# An antibody Fv against the helices and tail of a DUF1330 protein

The binder covers a surface formed by two helices and the C-terminal tail of its target, a DUF1330 domain-containing protein from Bacteroidota. Charged side chains lie among aliphatic and aromatic ones across this patch.

Target sequence: MDDYIINVGKIEEWQMIKDIPSLDELFQRAKRVLVGGGTVALVREQRDGTSYRFEEFTNLDDFETYKRNVYKYLVE

Starting antibody Fv: VH: QVQLQQPGTDLVKPGASVKLSCKASGYTFTYHWMHWVKQRPGQGLEWIGNILALVDLVNQNEKFKNKATLTVDKSSSTAYMHLSSLTSEDSAVYYCAIRVDDRYYWGQGTTLTVSS VL: DIVMTQSQKFMSTSVGDRVSVTCKASQNVGNKLAWYQQKPGQSPKALIYSATSRQSGVPDRFTGSGSGTDFTLTISDVQSEDLTEYFCEQSVQLPKTFGGGTKLEIK

Co-folded model of the target and the binder:
Amino acid sequence: MDDYIINVGKIEEWQMIKDIPSLDELFQRAKRVLVGGGTVALVREQRDGTSYRFEEFTNLDDFETYKRNVYKYLVE
Amino acid sequence: QVQLQQPGTDLVKPGASVKLSCKASGYTFTYHWMHWVKQRPGQGLEWIGNILALVDLVNQNEKFKNKATLTVDKSSSTAYMHLSSLTSEDSAVYYCAIRVDDRYYWGQGTTLTVSS
Amino acid sequence: DIVMTQSQKFMSTSVGDRVSVTCKASQNVGNKLAWYQQKPGQSPKALIYSATSRQSGVPDRFTGSGSGTDFTLTISDVQSEDLTEYFCEQSVQLPKTFGGGTKLEIK
């Protein structure tokens, strides 16, 4: 089963510049993976280039909660 | 090109409810927060709340938590504000407003009159 | 809630003068301050955003200044159409809050 990997650092970048189109594109792709029975994983890239995997989603409801929190912290 | 269309007036009786509309055009409706603002005659402006249509995310002024409910219809690019249990204190002009590319756009306002 | 205070409700001025409308925030709002003009029977019209940036189409006689808690809208060479009401708004935190307004009147 192939995981869909989300780099949280990129999410934070897009939140800061209010790049809603990029966020929407990423979340739509993640939703398609979950609907297809895949896993969506959150990673944070560390200073040495390795990635730390700290959250996984296998159901849409939990992922939608994460998505809404991402939008909640956009600066208006 | 950006436009927010609101009905000009609405007359309702005390105790009733009303659903005010704001039809948007000229921008990507789902990517911008729609704000609602109340202005009573001779009084200042009060921010009621906003909604992001993309995810139906609502922020609301605590003062209006039990008075106003914000919704959207994405297919018609229309935002709605439902006001319940109307009293004379709800008589006001109600505006919708947005910010697109650091420009502010306001609807023309709906004058709501609550009268027996 | 952040209280936005416009200490003068009315200000008298003459066509051709320079006038300054002030707005004070109860806490630091950075540069998240906007100025609006509102003529009777009309919706607010934005003049200044981010404390100092003029919105497109606004005459250059309107200038915004200040940051933090103390803000000023200055109108140079006042025109007769400028004799109306002005509001400030903070957007650093929710709820967004507005000043009580300042009406410019003919001297």

HC and LC mark the binder's heavy and light chains, each numbered sequentially. Each candidate adds mutations to the reference, the best design so far. Every gain or loss described here, like every structure, is a computational estimate rather than a measurement.

## CDR-H1 and CDR-H2 against the helices

HC Y31 lies against target I20 and P21 and hydrogen-bonds to D24. HC L54 touches target D24 and Y71, and HC L57 touches target Y71 and K72. Is predicted binding weaker or stronger with HC Y31W+L54N+L57I?

Weaker. The candidate cannot be placed reliably on the target. Losing the tyrosine hydroxyl or leucine packing could matter, but the three effects cannot be separated.

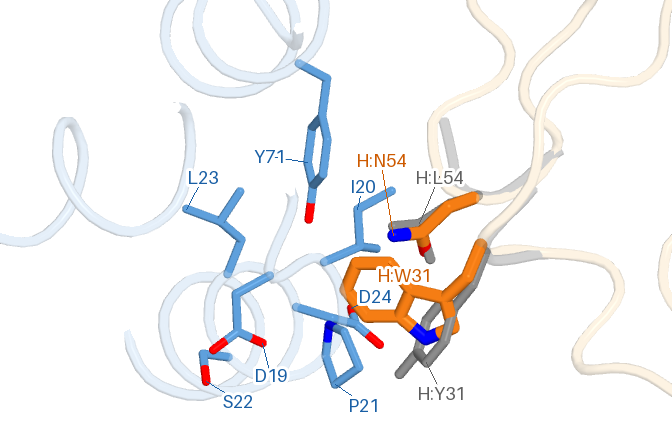
HC Y31W+L54N on the earlier pose near target I20, D24 and Y71, with old side chains gray, new ones orange and target residues blue. The close-ups each come from a single predicted structure, whose polar contacts are dashed; the text follows the consensus of the predictions, so the two can differ.

HC Y31 and L54 both meet target D24, while HC D56 only grazes target R68. Does HC Y31K+L54F+D56R reduce the binder's hold?

Yes, the predicted hold is greatly reduced, and the binding geometry is uncertain. An arginine near target R68 may be repelled, although either accompanying mutation could also be responsible.

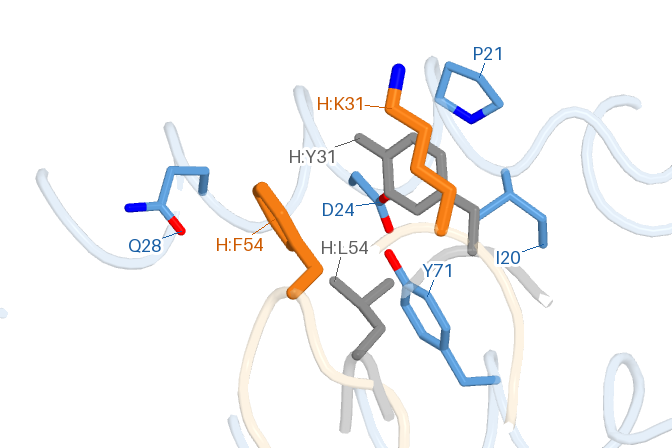
HC Y31K+L54F near target I20, P21, D24 and Y71.

HC V55 rests on target Y71, and its backbone hydrogen-bonds to target R68. Does HC V55N tend to improve or spoil binding?

It is predicted to spoil it badly, leaving no dependable pose. Asparagine offers the same backbone groups, so the likely problem is its polar amide, a poor substitute for valine against an aromatic ring.

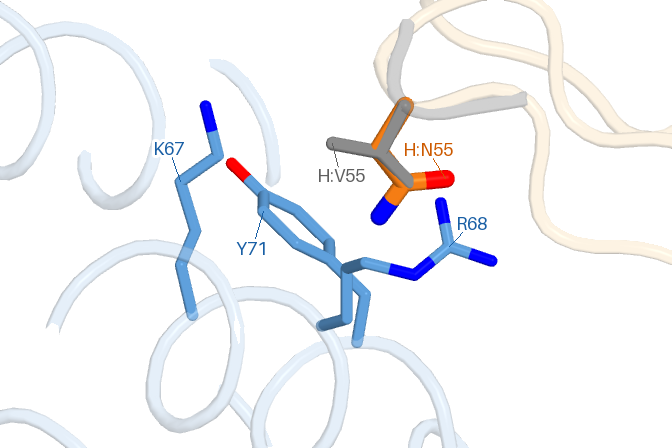
HC V55N on the earlier pose near target K67, R68 and Y71.

HC W33 contacts target E76, while HC L52 and L54 both lean on target Y71. If HC W33I+L52Y+L54I were made, would it lose grip?

Yes, its grip is expected to loosen sharply. No clear arrangement emerges. Removing the broad tryptophan ring may cost packing, and the larger tyrosine may crowd the loop.

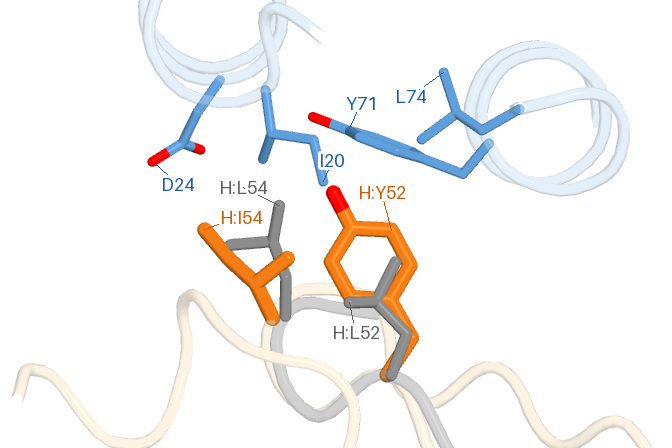
HC L52Y+L54I on the earlier pose near target I20, D24 and Y71.

HC L54 spans target D24 and Y71, HC D56 brushes target R68, and HC R99 in CDR-H3 sits near the similarly charged target K18. Is HC L54I+D56S+R99F harmful or helpful?

Harmful, according to the prediction, and the new contacts are uncertain. Any relief from charge repulsion seems to be outweighed by other effects of the three mutations.

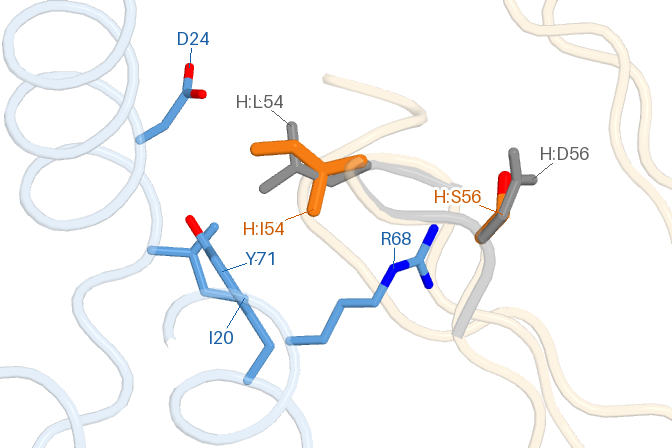
HC L54I+D56S near target D24, R68 and Y71.

HC L52 in CDR-H2 makes a nonpolar contact with target Y71. Weaker or stronger: the binder with HC L52K?

Stronger, as modelled, and this candidate becomes the reference. The lysine forms a salt bridge with target D24, and the binder shifts. HC W33 gains packing against target V75, HC H35 hydrogen-bonds to the backbone of target E76, and HC L54 reaches target Q28. Meanwhile, HC Y31 loses target I20 and P21 and its hydrogen bond to D24. The charge pair appears to support a better overall placement, showing how one mutation can rearrange contacts well beyond its own position.

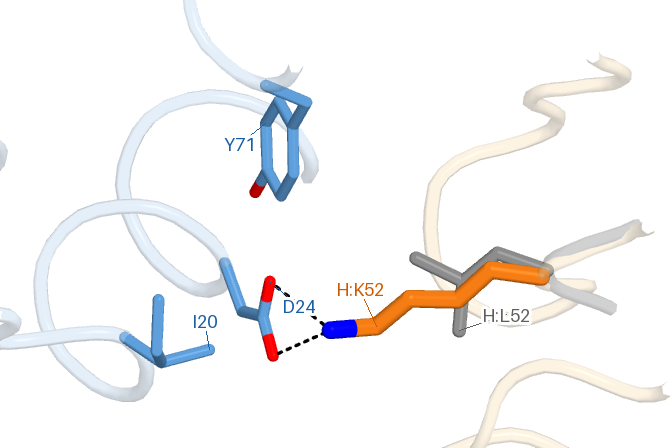
HC L52K near target I20, D24 and Y71, with the earlier binder laid onto the candidate's pose.

In the shifted pose, HC L54 touches target D24 and Q28, HC L57 lies across target K67, R68 and Y71, and HC R99 meets target E76. Does HC L54F+L57I+R99E reduce the hold?

Yes, the computed hold falls steeply, with no trustworthy pose. Glutamate beside the acidic target E76 is a plausible cause, though reshaping two packing side chains may contribute.

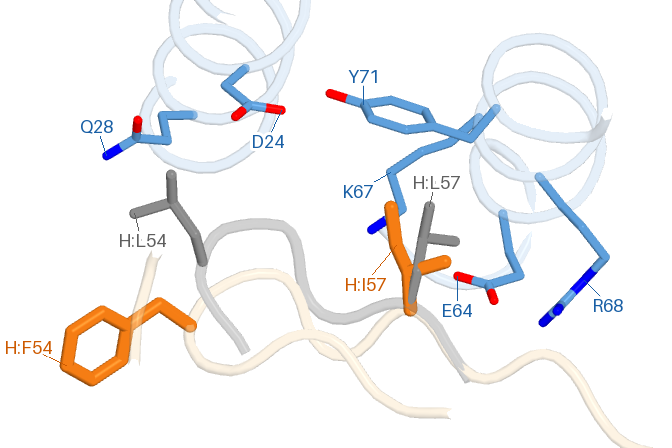
HC L54F+L57I on the earlier pose near target D24, Q28, R68 and Y71.

HC K52 pairs with target D24. Would HC K52H tend to improve binding or spoil it?

It spoils predicted binding severely, and the binder's placement becomes uncertain. Histidine is shorter than lysine and mostly uncharged at neutral pH, so it probably cannot maintain the salt bridge.

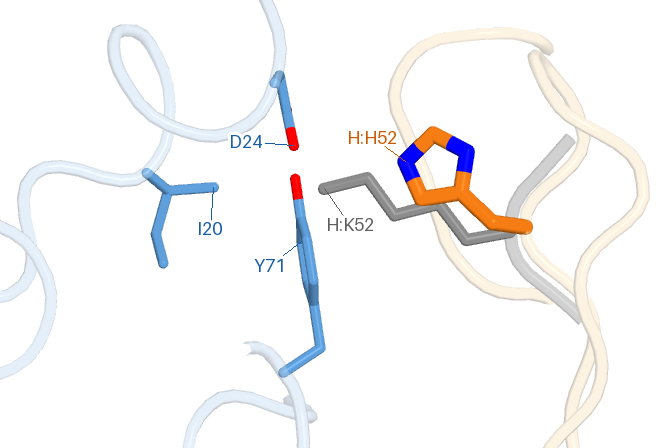
HC K52H on the earlier pose near target I20, D24 and Y71.

## The target's tail and the interface rim

HC N50 skims target V75, LC L94 in CDR-L3 packs against that valine, and HC D56 forms a salt bridge with target K31. Would a candidate with HC N50G + HC D56E + LC L94H lose grip?

Yes, its modelled grip loosens greatly, and its contacts cannot be assigned. Glutamate keeps the charge but changes the reach, glycine adds flexibility, and histidine makes a nonpolar contact more polar. Any of these could be costly.

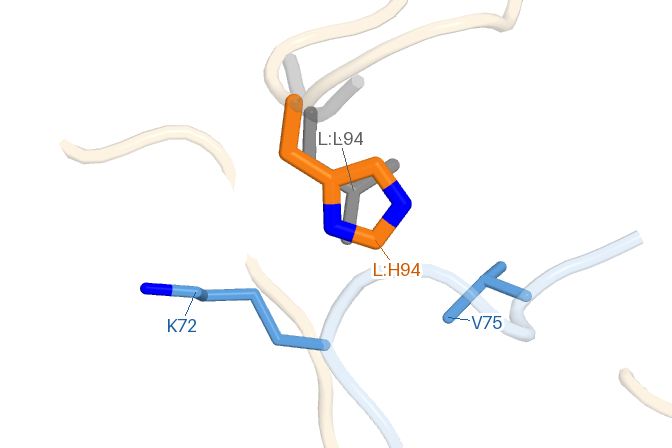
LC L94H on the earlier pose near target K72 and V75.

HC A53 has no consistent target contact, HC L54 rests on target D24 and Q28, and HC R99 lies against target E76. Is HC A53S+L54V+R99K harmful or helpful?

Helpful, the prediction suggests, and all three join HC L52K in the reference. HC K99 adds a salt bridge to its packing with target E76, the smaller HC V54 keeps both of leucine's partners, and HC S53 still has none. HC Y31 settles against target D24. HC W33 and N50 gain hydrogen bonds to the target backbone at L74 and V75, respectively, while HC H35 loses its own. The salt bridge is an attractive explanation, but no candidate isolates it.

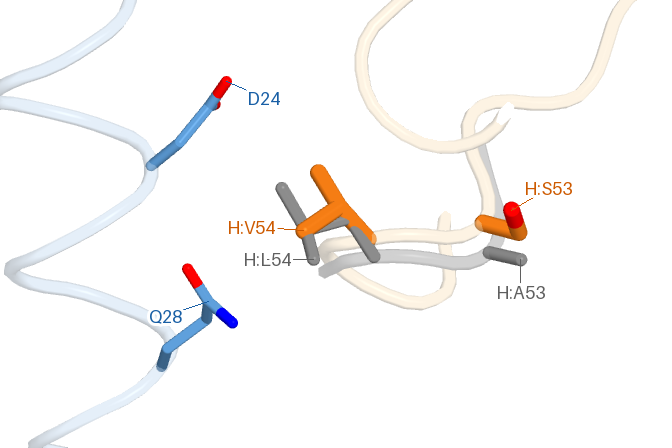
HC A53S+L54V near target D24 and Q28.

HC Y31 touches target D24, HC N50 hydrogen-bonds to the backbone of target V75, and LC S91 hydrogen-bonds to target E76. Is binding weaker or stronger with HC Y31F + HC N50L + LC S91N?

Much weaker in the prediction, with no reliable pose. Leucine's side chain cannot hydrogen-bond, and asparagine may not fit where serine does, so disrupted bonding around the tail is one possible cause.

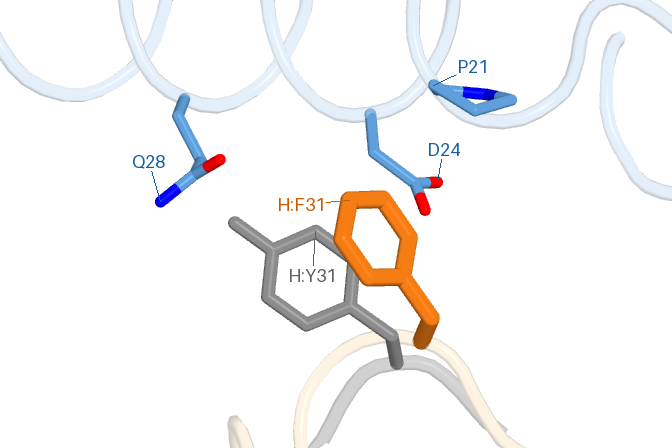
HC Y31F on the earlier pose near target P21, D24 and Q28.

The reference still has HC Y31 of CDR-H1 against target D24. Does HC Y31Q alone reduce the hold?

No, the predicted hold becomes firmer, and the mutation is carried forward. Glutamine makes no lasting target contact. HC H35 regains its hydrogen bond to the backbone of target E76, while HC W33, N50 and Y104 lose theirs to the tail. These contacts do not readily explain the gain.

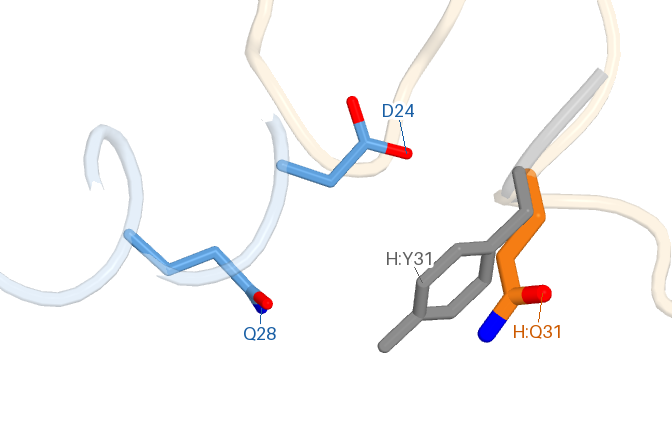
HC Y31Q near target D24 and Q28.

HC H32 in CDR-H1 and HC D102 and Y104 in CDR-H3 have no steady partners on the target. If HC H32G+D102N+Y104M were made, would it lose grip?

No, its grip is expected to tighten, and it becomes the reference. None of the new residues contacts the target consistently, but HC K52 now also rests on target Y71. The benefit may be indirect, perhaps through loop shape, and cannot be assigned to one mutation.

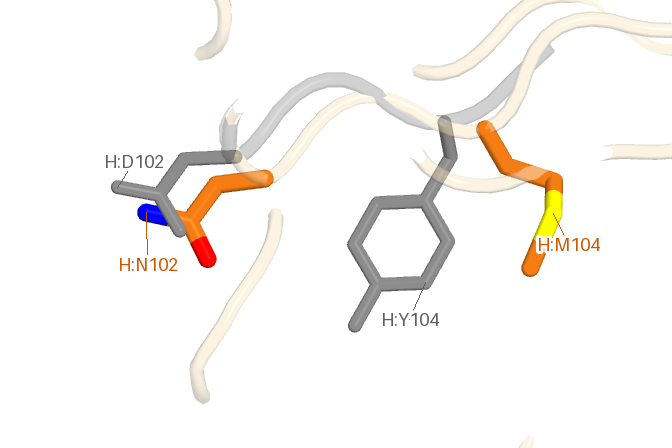
HC D102N+Y104M, with no target residue close enough to be drawn.

## CDR-H2 around target D24, K31 and Y71

HC N50 only brushes target V75, HC D56 pairs with target K31, and HC L57 covers target K67, R68 and Y71. Is HC N50S+D56Q+L57H harmful or helpful?

Very harmful, as computed, with no settled binding geometry. Neutral glutamine cannot preserve the salt bridge, and histidine may suit the target's ring and long side-chain stems less well than leucine does.

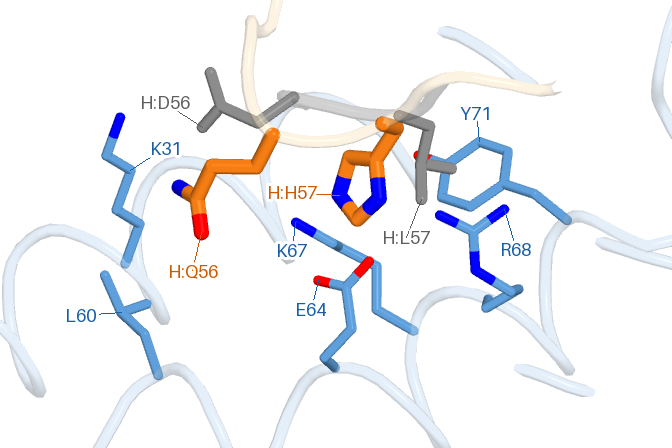
HC D56Q+L57H on the earlier pose near target K31, K67, R68 and Y71.

HC V55 touches target D24 and Y71, and its backbone hydrogen-bonds to target K67. HC L57 also meets target Y71, and LC L94 meets target V75. Weaker or stronger: the binder with HC V55S + HC L57P + LC L94I?

Far weaker, by prediction, and no pose is convincing. Serine offers less nonpolar surface, while proline restricts the backbone and may distort CDR-H2. The light-chain mutation's share is unknown.

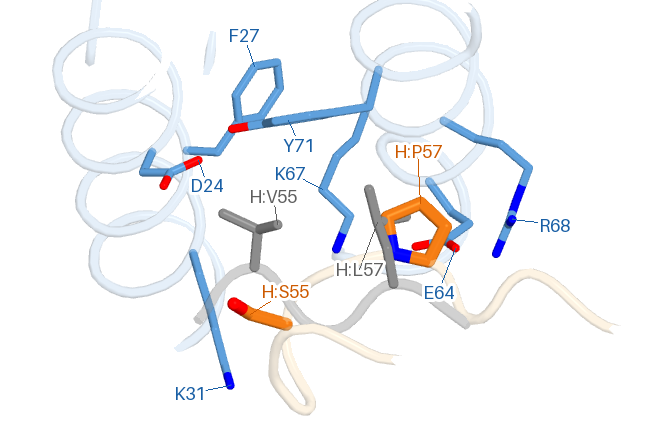
HC V55S+L57P on the earlier pose near target D24, K67, R68 and Y71.

With HC V55 and L57 still against target Y71, and LC L94 against target V75, does HC V55T + HC L57D + LC L94I reduce the hold?

Yes, the modelled hold drops sharply, and the contacts are unresolved. Aspartate might seem a match for target K67 and R68, but leucine's contribution there is probably nonpolar packing. Threonine also adds polarity despite its valine-like shape. LC L94I recurs, so it cannot be cleared of blame.

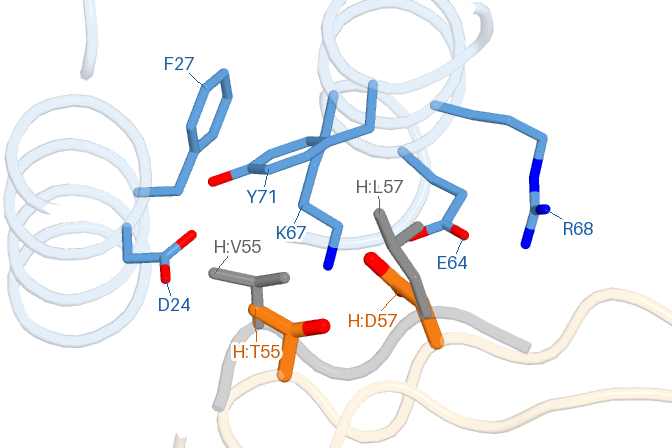
HC V55T+L57D on the earlier pose near target D24, K67, R68 and Y71.

HC H35 hydrogen-bonds to the backbone of target E76, while HC K52 and V55 each engage target D24 and Y71. Does HC H35Y+K52S+V55A tend to improve or spoil binding?

It is predicted to spoil it greatly, and the binder has no clear placement. Serine removes a charge, alanine trims the packing surface, and tyrosine may crowd the tail, so several contacts could suffer together.

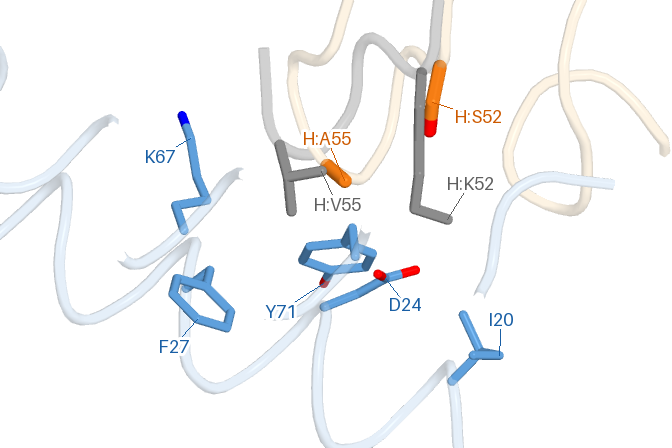
HC K52S+V55A on the earlier pose near target D24, F27 and Y71.

HC K52 forms a salt bridge with target D24 and lies against Y71. Would HC K52L, which restores the starting residue, cost the binder its grip?

Yes, the predicted grip loosens greatly, leaving no dependable pose. Leucine could still pack against a ring but cannot pair with aspartate. Together with the histidine result, this suggests that the position needs both reach and positive charge.

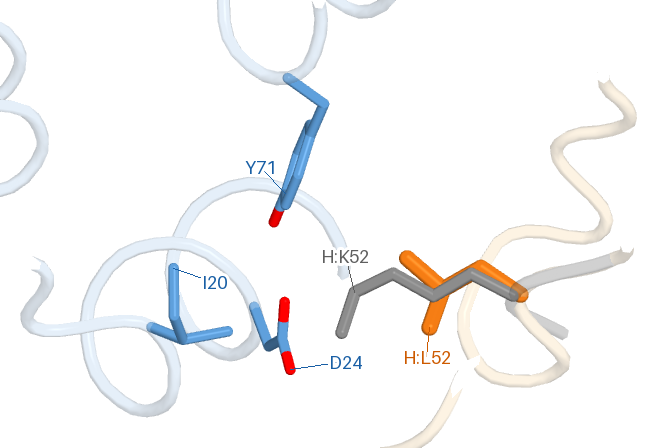
HC K52L on the earlier pose near target I20, D24 and Y71.

## The whole interface

The best design overall carries HC Y31Q+H32G+L52K+A53S+L54V+R99K+D102N+Y104M and an unchanged light chain. It is predicted to bind far better than the starting design, with a confidently modelled interface.

Final sequence: VH: QVQLQQPGTDLVKPGASVKLSCKASGYTFTQGWMHWVKQRPGQGLEWIGNIKSVVDLVNQNEKFKNKATLTVDKSSSTAYMHLSSLTSEDSAVYYCAIKVDNRMYWGQGTTLTVSS VL: DIVMTQSQKFMSTSVGDRVSVTCKASQNVGNKLAWYQQKPGQSPKALIYSATSRQSGVPDRFTGSGSGTDFTLTISDVQSEDLTEYFCEQSVQLPKTFGGGTKLEIK

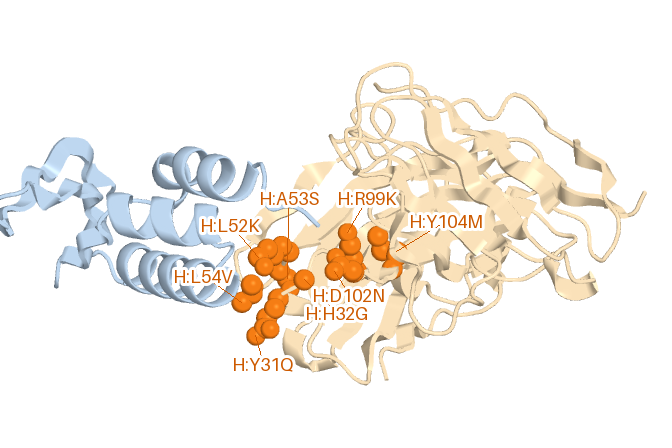
The final complex, with the target pale blue, the binder pale orange and side chains that differ from the start as orange spheres.

On the helices, the predictions favor a CDR-H2 that combines charge pairs with aliphatic packing. Lysine at HC 52, facing target D24, has the clearest support, and aspartate at HC 56 complements target K31. HC V55 and L57 cover target Y71, while valine suffices at HC 54. The backbone of HC V58 and the neighboring HC N59 hydrogen-bond to target R68.

At the tail, the favored design spreads the aromatic HC W33 across target Y71, V75 and E76 and sets the nonpolar LC L94 against target V75. HC H35 and K99 hold target E76 by a hydrogen bond and a salt bridge. At the rim, glutamine is preferred to tyrosine at HC 31. LC K32 remains near target K18, a possible repulsion that no candidate tests.

The predictions argue most directly against histidine or leucine at HC 52 and asparagine at HC 55. Evidence from combined mutations also cautions against polar residues or proline at HC 57, replacing HC D56, and placing a negative charge at HC 99 beside the target's acidic tail.